# Side-chain preferences at the interface between a minibinder and ClpS

The starting design is a 94-residue helical minibinder that lays its first two helices against the ATP-dependent Clp protease adaptor ClpS from a Planctomycetota bacterium. All structures and binding effects described here come from calculation rather than experiment.

Target sequence: MAHHLSPGPRSMPPPDTVAIPKRERASQSQRHPGWRVVLFNDDVNAIEMVILALQKAASLSLEVAEMVAQEAHLEGSAVVKRGLNEEDAAIMCGNLKRYSRIPGLTPGVTAVPEIDD

Starting binder sequence: DEERRRLLNRDVNRFVELMVEAYRRAREEGDEELLRELRATARDYAEVFVELFRRGFYYEDAFRILRAFLEDEEVSLDISEDVLEAFEEAARRR

This is the structural model for those sequences.
């Protein structure tokens, strides 16, 4: 029972200073890994042009570009690249359309930049 | 490697087929703005193929196909000499 105990005078200076909580608050600021580009499947662009655009606009090897195009076809969409800043992701989307478009015939692929969570 | 080269040749062939069809339609309709757009697009793609050749692909058949397309009298395009030389240099790296 304790104390029991006579509680001494209420300590005016709290020995538990707030200095330590500052470090915890700093660690709560997390940064996301950046932006990614997502390619959507469509029925109007030739898959060969999609693969070409992936190689040029995203600097993918032929093998990786084929895998991305196949994934978009099978799953409805595929991630082209991660770890981009917002501007580079937007530029890549525009170039994917530019290098898959045939004027008067096909419109070019649709891709969007997304924050990568 | 030989299968990878076949896949790239297929893709270049498909590009040429689409461009020829687009040019034919635009000529039949007399759409001069579209023809200008298609010529600019063909120049863009020539540069794309040069870049892809430099990244380690053999395109011997693709060179012949693309060169024949770019030199076709009905689609004759102004291609800078340095683009053509880059094509030939990429082919010789073999």
């Amino acid at each position: 029972m304790a104390h029991h105990l006579s509680p001494g005078p209420r300590s005016m200076p709290p020995p538990d200073t707030v200095a330590i909580p500052k470090r915890e608050r700093a660690s709560q600021s997390q940064r996301h890994p950046g932006w990614r580009v997502v390619l959507f499947n469509d029925d109007v662009n030739a898959i060969e042009m999609v693969i070409l655009a992936l190689q040029k606009a995203a600097s993918l090897s032929l093998e990786v570009a084929e895998m991305v195009a196949q994934e978009a076809h099978l799953e409805g969409s595929a991630v082209v690249k991660r770890g981009l800043n917002e501007e580079d992701a937007a530029i890549m989307c525009g170039n994917l359309k530019r290098y898959s478009r045939i004027p008067g015939l096909t419109p070019g692929v649709t891709a969007v930049p997304e924050i990568d969570d | 490697d030989e299968e990878r080269r076949r896949l790239l040749n297929r893709d270049v062939n498909r590009f040429v087929e689409l461009m020829v069809e687009a040019y034919r339609r635009a000529r039949e309709e007399g759409d001069e703005e579209l023809l200008r757009e298609l010529r600019a697009t063909a120049r863009d793609y020539a540069e794309v193929f040069v870049e892809l050749f430099r990244r380690g692909f053999y395109y011997e058949d693709a060179f012949r196909i693309l060169r024949a397309f770019l030199e076709d009298e009905e689609v004759s395009l102004d291609i800078s000499e340095d683009v053509l030389e880059a094509f030939e240099e990429a082919a010789r790296r073999r």

The binder's first helix runs from target Leu62, past Glu48 and Met49, to a loop spanning Arg101 to Leu105. Its second helix returns from that loop across target Arg98, Tyr99, Leu52 and Lys56. Every change is made in the binder, and each mutant is compared with the reference, the best design up to that point.

## Contacts along both helices

The first mutant is Leu7Phe + Arg14Tyr + Thr41Trp. In the reference, Leu7 rests on target Leu62, Arg14 forms a salt bridge with target Glu48, and Thr41 lies against target Pro103. The result is a large predicted loss. No reliable bound arrangement emerges; the added bulk or the missing charge could be responsible.

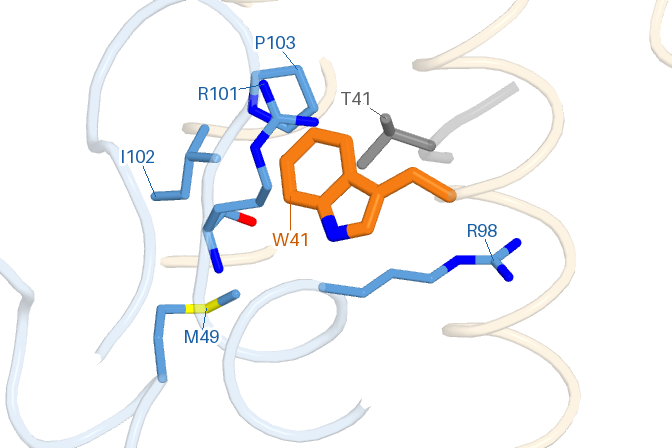
Thr41Trp near target Met49, Arg98 and Arg101 to Pro103, with the old side chain gray, the new one orange and target residues blue. These views use one predicted model apiece and draw its polar contacts as dashes; only those that persist from model to model count as bonds in the text.

Arg14Phe + Val48Ser + Glu51Lys alters the same arginine, a valine touching target Lys56 and Tyr99, and a glutamate paired with Lys56. This mutant is far inferior by the score. Its placement is uncertain, but giving up the partners of two target charges is a plausible cost.

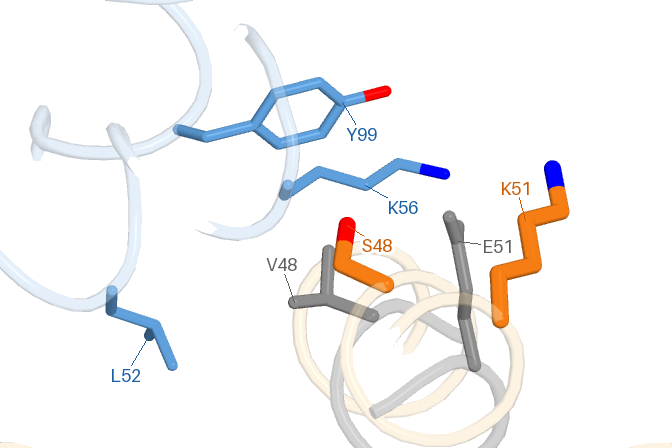
Val48Ser + Glu51Lys, laid onto the earlier pose, with target Leu52, Lys56 and Tyr99.

In Phe15Gln + Arg25Leu + Arg55Glu, the original residues contact target Met49 and Ile102, target Leu105, and the target backbone at Gln55 and Leu60, respectively. Predicted binding is essentially unchanged. The binder shifts, and Gln15 keeps both neighbours while hydrogen bonding to the backbone of target Ser100. Both arginines' contacts largely vanish, so gains and losses may cancel.

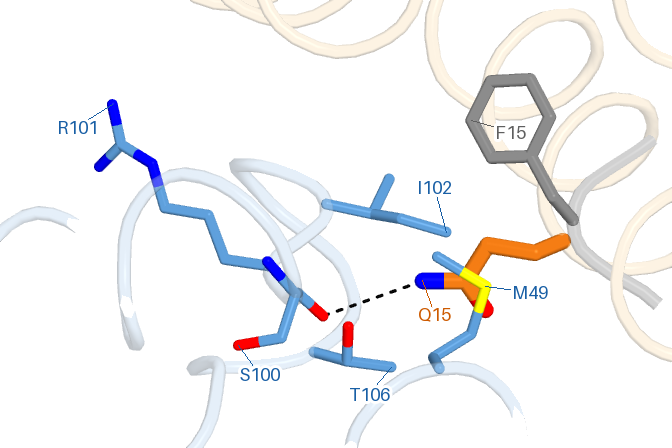
Phe15Gln with target Met49, Ser100, Arg101, Ile102 and Thr106.

## The first helix, from target Leu62 to Leu105

Leu7Phe alone enlarges the side chain resting on target Leu62. It is predicted to be harmless, though no improvement, and the reference stays. The ring also reaches target Glu66, while binder Arg10 loses its salt bridge there. This change by itself therefore does not explain the first mutant's result.

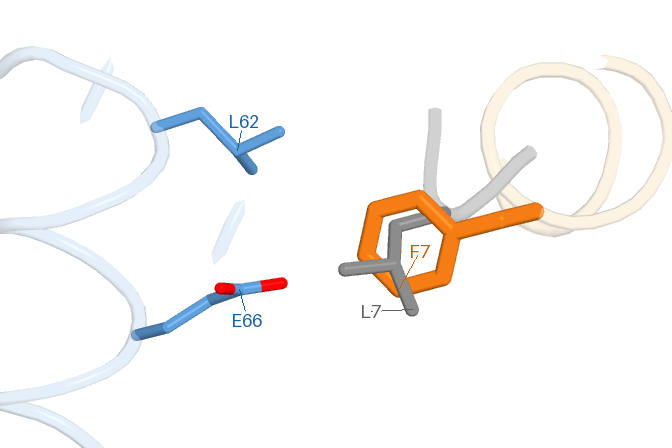
Leu7Phe with target Leu62 and Glu66.

Asp11Ala removes a carboxylate lying against target Glu48. It brings a predicted gain and becomes the reference. The alanine only grazes target Glu48 and Met49, while binder Arg14 adds a contact with target Ala46 and binder Tyr45 with target Ile102. Relief of repulsion between two acids is the likely reason, helped perhaps by alanine's preference for helices.

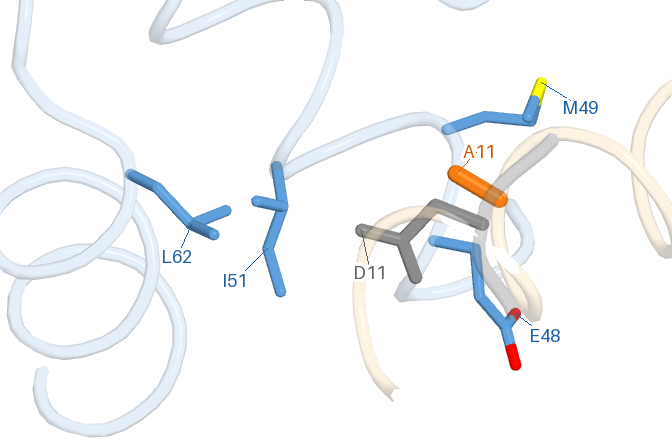
Asp11Ala with target Glu48, Met49, Ile51 and Leu62.

Leu18Val shortens a residue that touches target Ile102 and Leu105. By the model, this mutant is much less likely to bind. Valine retains both partners, so the contacts do not explain the drop. A side chain branched at the β-carbon may fit less snugly and suit the helix less well.

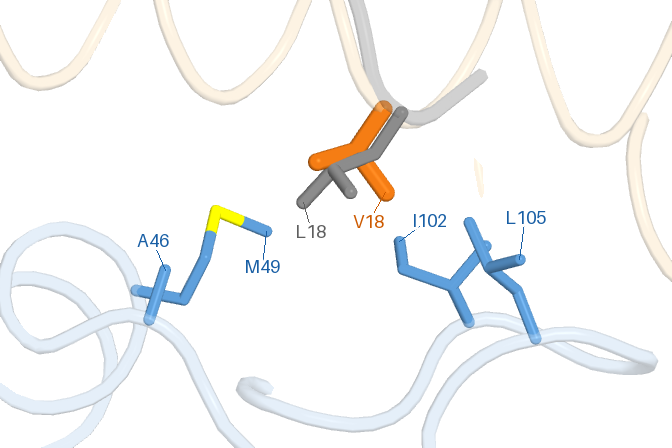
Leu18Val with target Ala46, Met49, Ile102 and Leu105.

## The centre of the interface and its flanks

Tyr45Leu replaces a ring that sits among target Met49, Leu52, Tyr99 and Ile102, on a residue that hydrogen bonds to the target backbone from Tyr99 to Arg101. Predicted binding is sharply reduced. Leucine just brushes Met49, and the salt bridge from binder Glu37 to target Arg101 disappears. It apparently lacks the reach and hydroxyl this site favors.

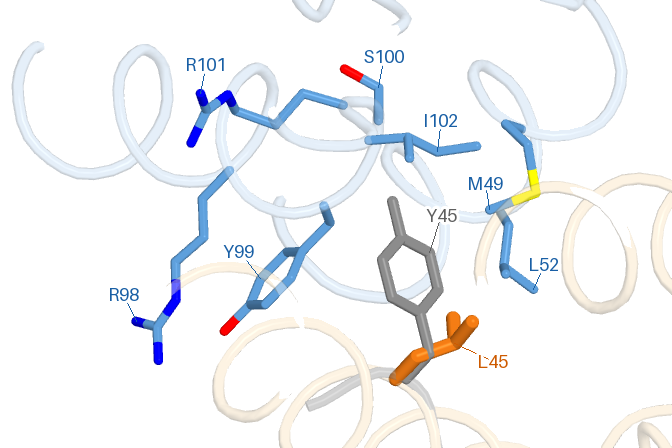
Tyr45Leu with target Met49, Leu52 and Arg98 to Ile102.

Leu18Ile + Glu21Asp + Phe49His changes two residues touching target Leu105 and a phenylalanine that starts out against target Leu52. A large predicted loss follows, without a dependable structure. Isoleucine shares valine's branching, which may matter at position 18, but the other changes could contribute.

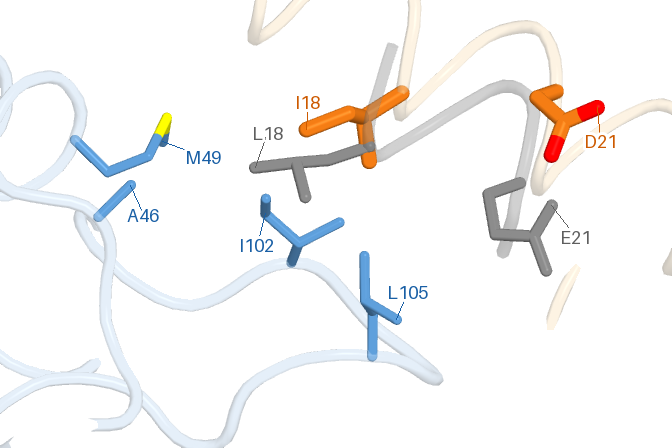
Leu18Ile + Glu21Asp with target Ala46, Met49, Ile102 and Leu105.

Ala11Lys + Val48Pro + Phe57Glu involves the alanine near target Glu48, the valine now against target Leu52, Lys56 and Tyr99, and a loop residue skimming target Gln55. The combination is predicted to be very harmful. The model cannot place it with confidence; proline may disrupt the second helix, and lysine may be too long for position 11.

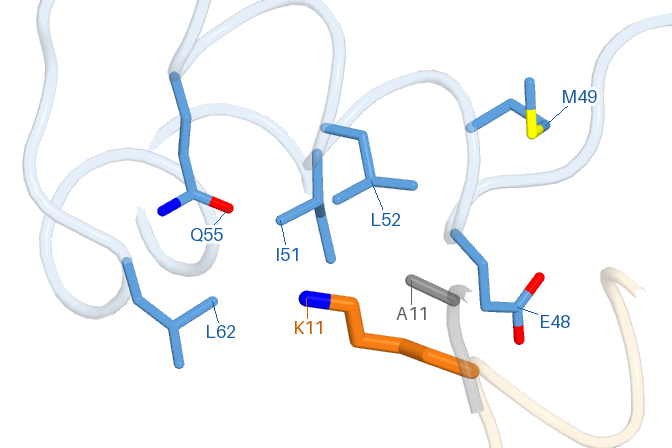
Ala11Lys with target Glu48, Met49, Ile51, Leu52, Gln55 and Leu62.

Arg14Ile + Val48Gly + Phe57Leu revisits the last two positions, along with the arginine lying on target Ala46 and Glu48. By the score, it is greatly inferior. Ile14 keeps only Glu48, Gly48 scarcely reaches target Lys56, and Leu57 makes no lasting contact. Lost packing, lost charge and a more flexible helix are all possible causes.

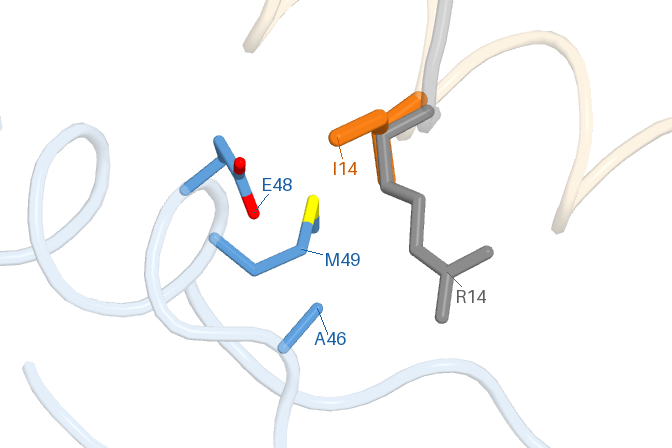
Arg14Ile with target Ala46, Glu48 and Met49.

Leu38Ile rearranges the branching of a side chain that rests on target Pro103. Despite the similar chemistry, predicted binding is strongly reduced. Isoleucine still meets the proline, but binder Tyr45 loses target Leu52 and Ile102, suggesting that the change unsettles how the second helix sits.

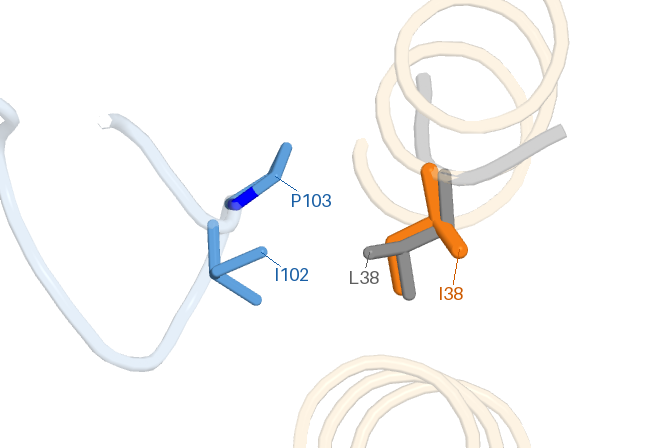
Leu38Ile with target Ile102 and Pro103.

Tyr45Asn puts a small amide in place of the central tyrosine, with its packing and its hydrogen bonds to the target backbone. The mutant is less likely to bind, by the model, though the penalty is milder than with leucine. Asparagine makes only glancing contact with target Lys56 and Tyr99. Neither substitute seems able to span the site.

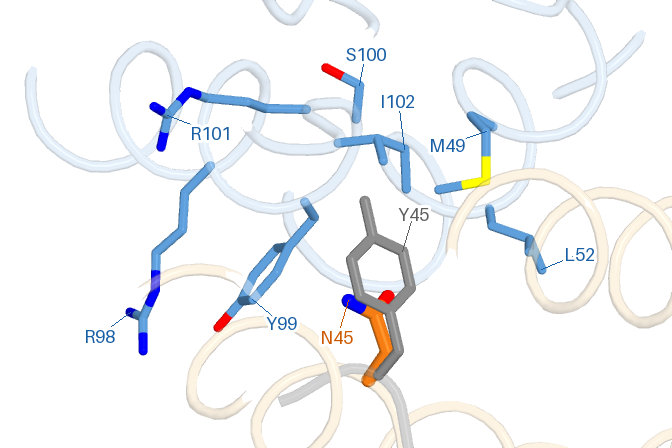
Tyr45Asn with target Met49, Leu52 and Arg98 to Ile102.

## The target loop and the Glu48 region

In Arg10Asp + Ala22Leu + Glu37Tyr, the old arginine lightly touches target Glu48, the alanine meets target Leu105, and the glutamate pairs with target Arg101 beside Pro103. The predicted loss is large, and no trustworthy pose is found. An acid returning near Glu48, crowding at the loop and removal of the salt bridge could each play a part.

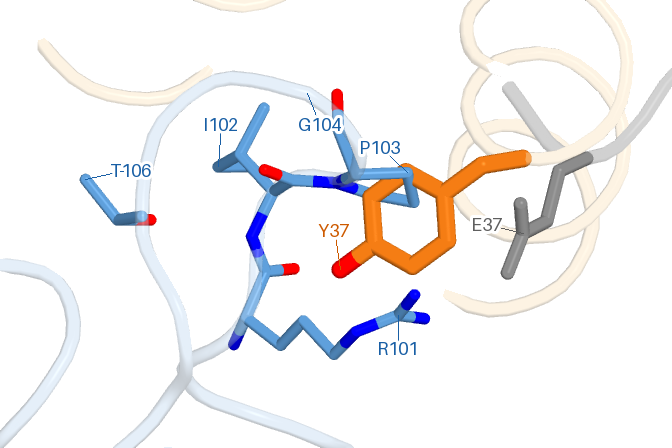
Glu37Tyr, laid onto the earlier pose, with target Arg101 to Gly104 and Thr106.

Ala11Val + Glu29Arg + Thr41Ile alters the alanine beside target Glu48 and Met49, a glutamate off the interface, and the threonine on target Pro103. It is inferior by the score. Val11 gains packing against target Glu48, Ile51 and Leu52, and Ile41 keeps Pro103, but binder Tyr45 loses target Ile102 and its hydrogen bond to Ser100. Extra bulk may displace more useful contacts.

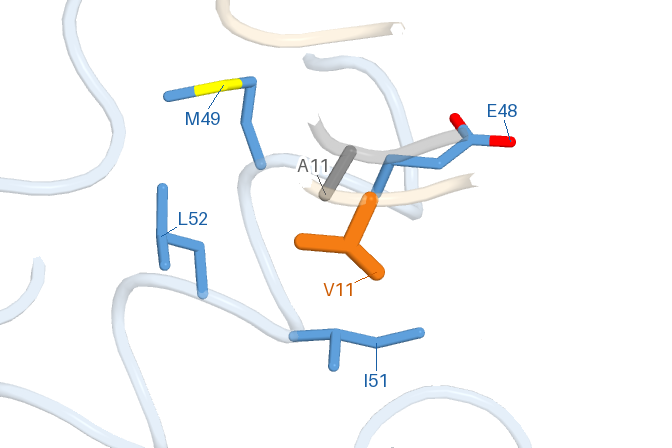
Ala11Val with target Glu48, Met49, Ile51 and Leu52.

## Charged groups around target Lys56, Glu48 and Arg98

Glu51Lys, now on its own, reverses the charge of the residue paired with target Lys56. It is predicted to be highly harmful. The new lysine finds no stable partner, probably because an attraction has become a repulsion. This may also account for much of the loss in the earlier mutant containing it.

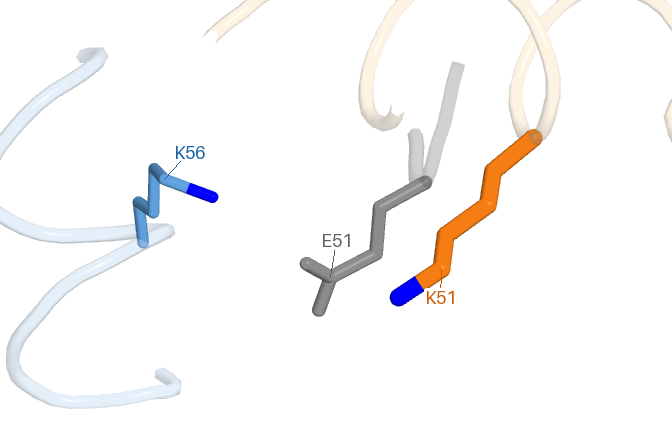
Glu51Lys with target Lys56.

Asp1Ser + Arg4Gln + Val48Asp changes a terminal residue clear of the target, an arginine that touches target Leu62 and pairs with Glu63, and the valine against target Leu52, Lys56 and Tyr99. Predicted binding is improved, and all three changes enter the reference. Ser1 stays clear and Gln4 makes only faint contact. Asp48 forms a salt bridge with target Lys56, which also hydrogen bonds to the backbone of binder Asp44. This pairing is an appealing explanation, although no mutant isolates it.

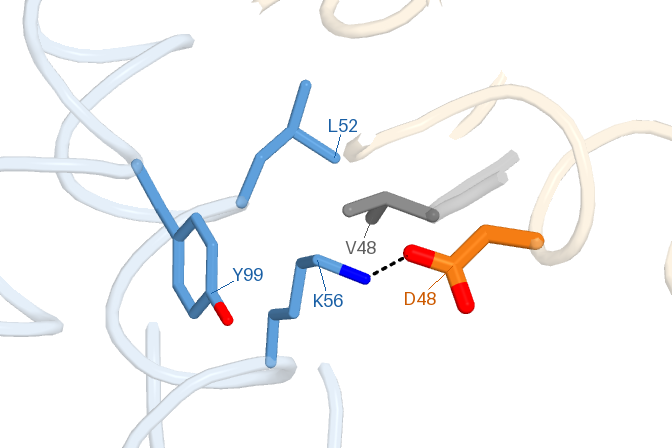
Val48Asp with target Leu52, Lys56 and Tyr99.

Arg14Lys + Glu51Ala + Ser76Lys replaces the arginine paired with target Glu48 and two residues that have no steady target contact in this reference. The outcome is a predicted loss. Lys14 lies on target Ala46 and Glu48 without a salt bridge, hinting that positive charge alone cannot replace arginine. Removing an acid near target Lys56 may also count.

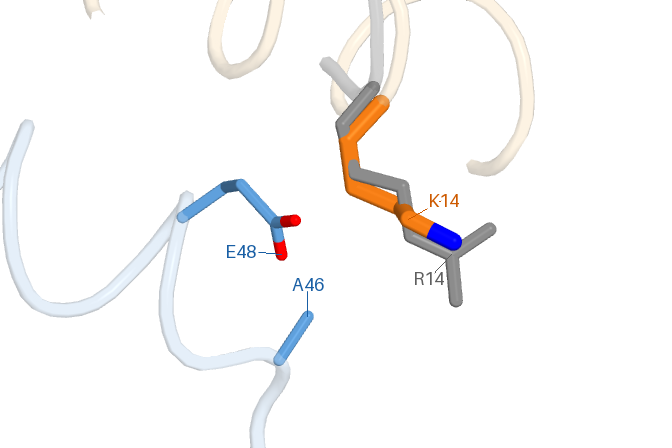
Arg14Lys with target Ala46 and Glu48.

Arg14Lys + Leu18Glu + Arg25Gln combines that lysine with changes to the leucine on target Met49, Ile102 and Leu105 and the arginine on Leu105. The model makes this mutant less likely to bind. The pose moves: Lys14 keeps only target Ala46, Glu18 only Leu105, and Gln25 hardly reaches the loop. A carboxylate probably suits this nonpolar patch poorly, though its share is uncertain.

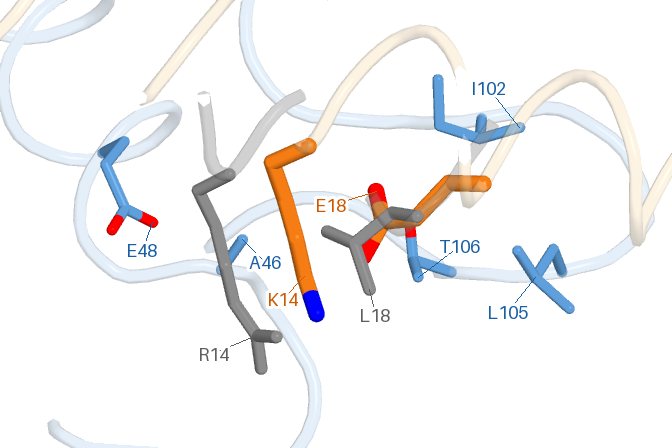
Leu18Glu + Arg14Lys, with the old binder laid onto the new pose, beside target Ala46, Glu48, Ile102, Leu105 and Thr106.

Asp44Glu lengthens a residue that pairs with target Arg98, rests on Tyr99 and hydrogen bonds through its backbone to Lys56. Predicted binding is reduced. Glutamate only skims all three, so the shorter acid seems to match the spacing better.

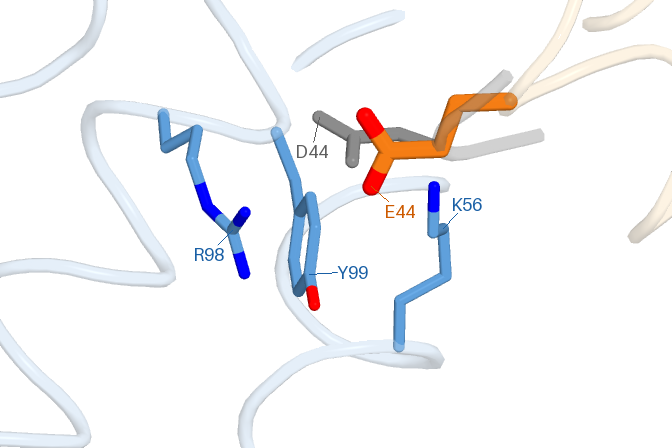
Asp44Glu with target Lys56, Arg98 and Tyr99.

## What the target asks of a binder

The best design carries Asp1Ser + Arg4Gln + Asp11Ala + Val48Asp. It is superior to the start by the score, and its interface is modelled with confidence.

Final binder sequence: SEEQRRLLNRAVNRFVELMVEAYRRAREEGDEELLRELRATARDYAEDFVELFRRGFYYEDAFRILRAFLEDEEVSLDISEDVLEAFEEAARRR

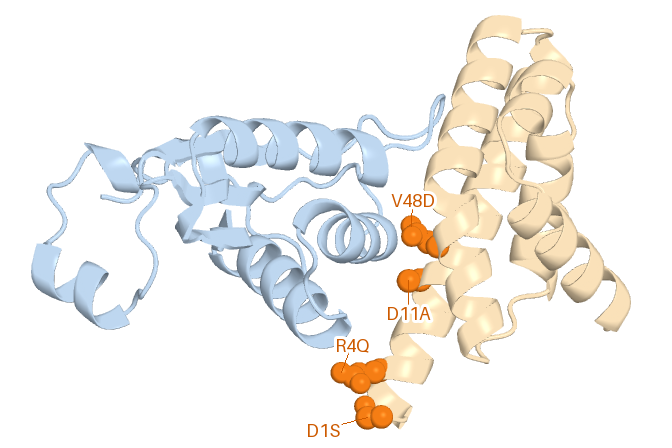
The final complex, with the target pale blue, the binder pale orange and side chains that differ from the start as orange spheres.

The predictions favor a central Tyr45 that packs against target Met49 and Leu52 and hydrogen bonds to the backbone of Tyr99. Around it, they favor leucine at binder positions 18 and 38, against the nonpolar loop from target Ile102 to Leu105. Position 7 is more forgiving, accepting leucine or phenylalanine over target Leu62.

Around this core, the favored pattern is complementary charge. Facing target Glu48, it has a small, neutral residue at position 11 and arginine at 14. Facing target Arg98, Lys56 and Arg101, it has Asp44, Asp48 and Glu37. The preferences at 14, 37 and 48 are less certain, since those positions change only alongside others.

The predictions argue against an acid at position 11, lysine at 51, β-branched residues at 18 or 38, a smaller side chain at 45 and a longer acid at 44. Shape appears to matter as much as chemical class, since even conservative changes bring predicted losses.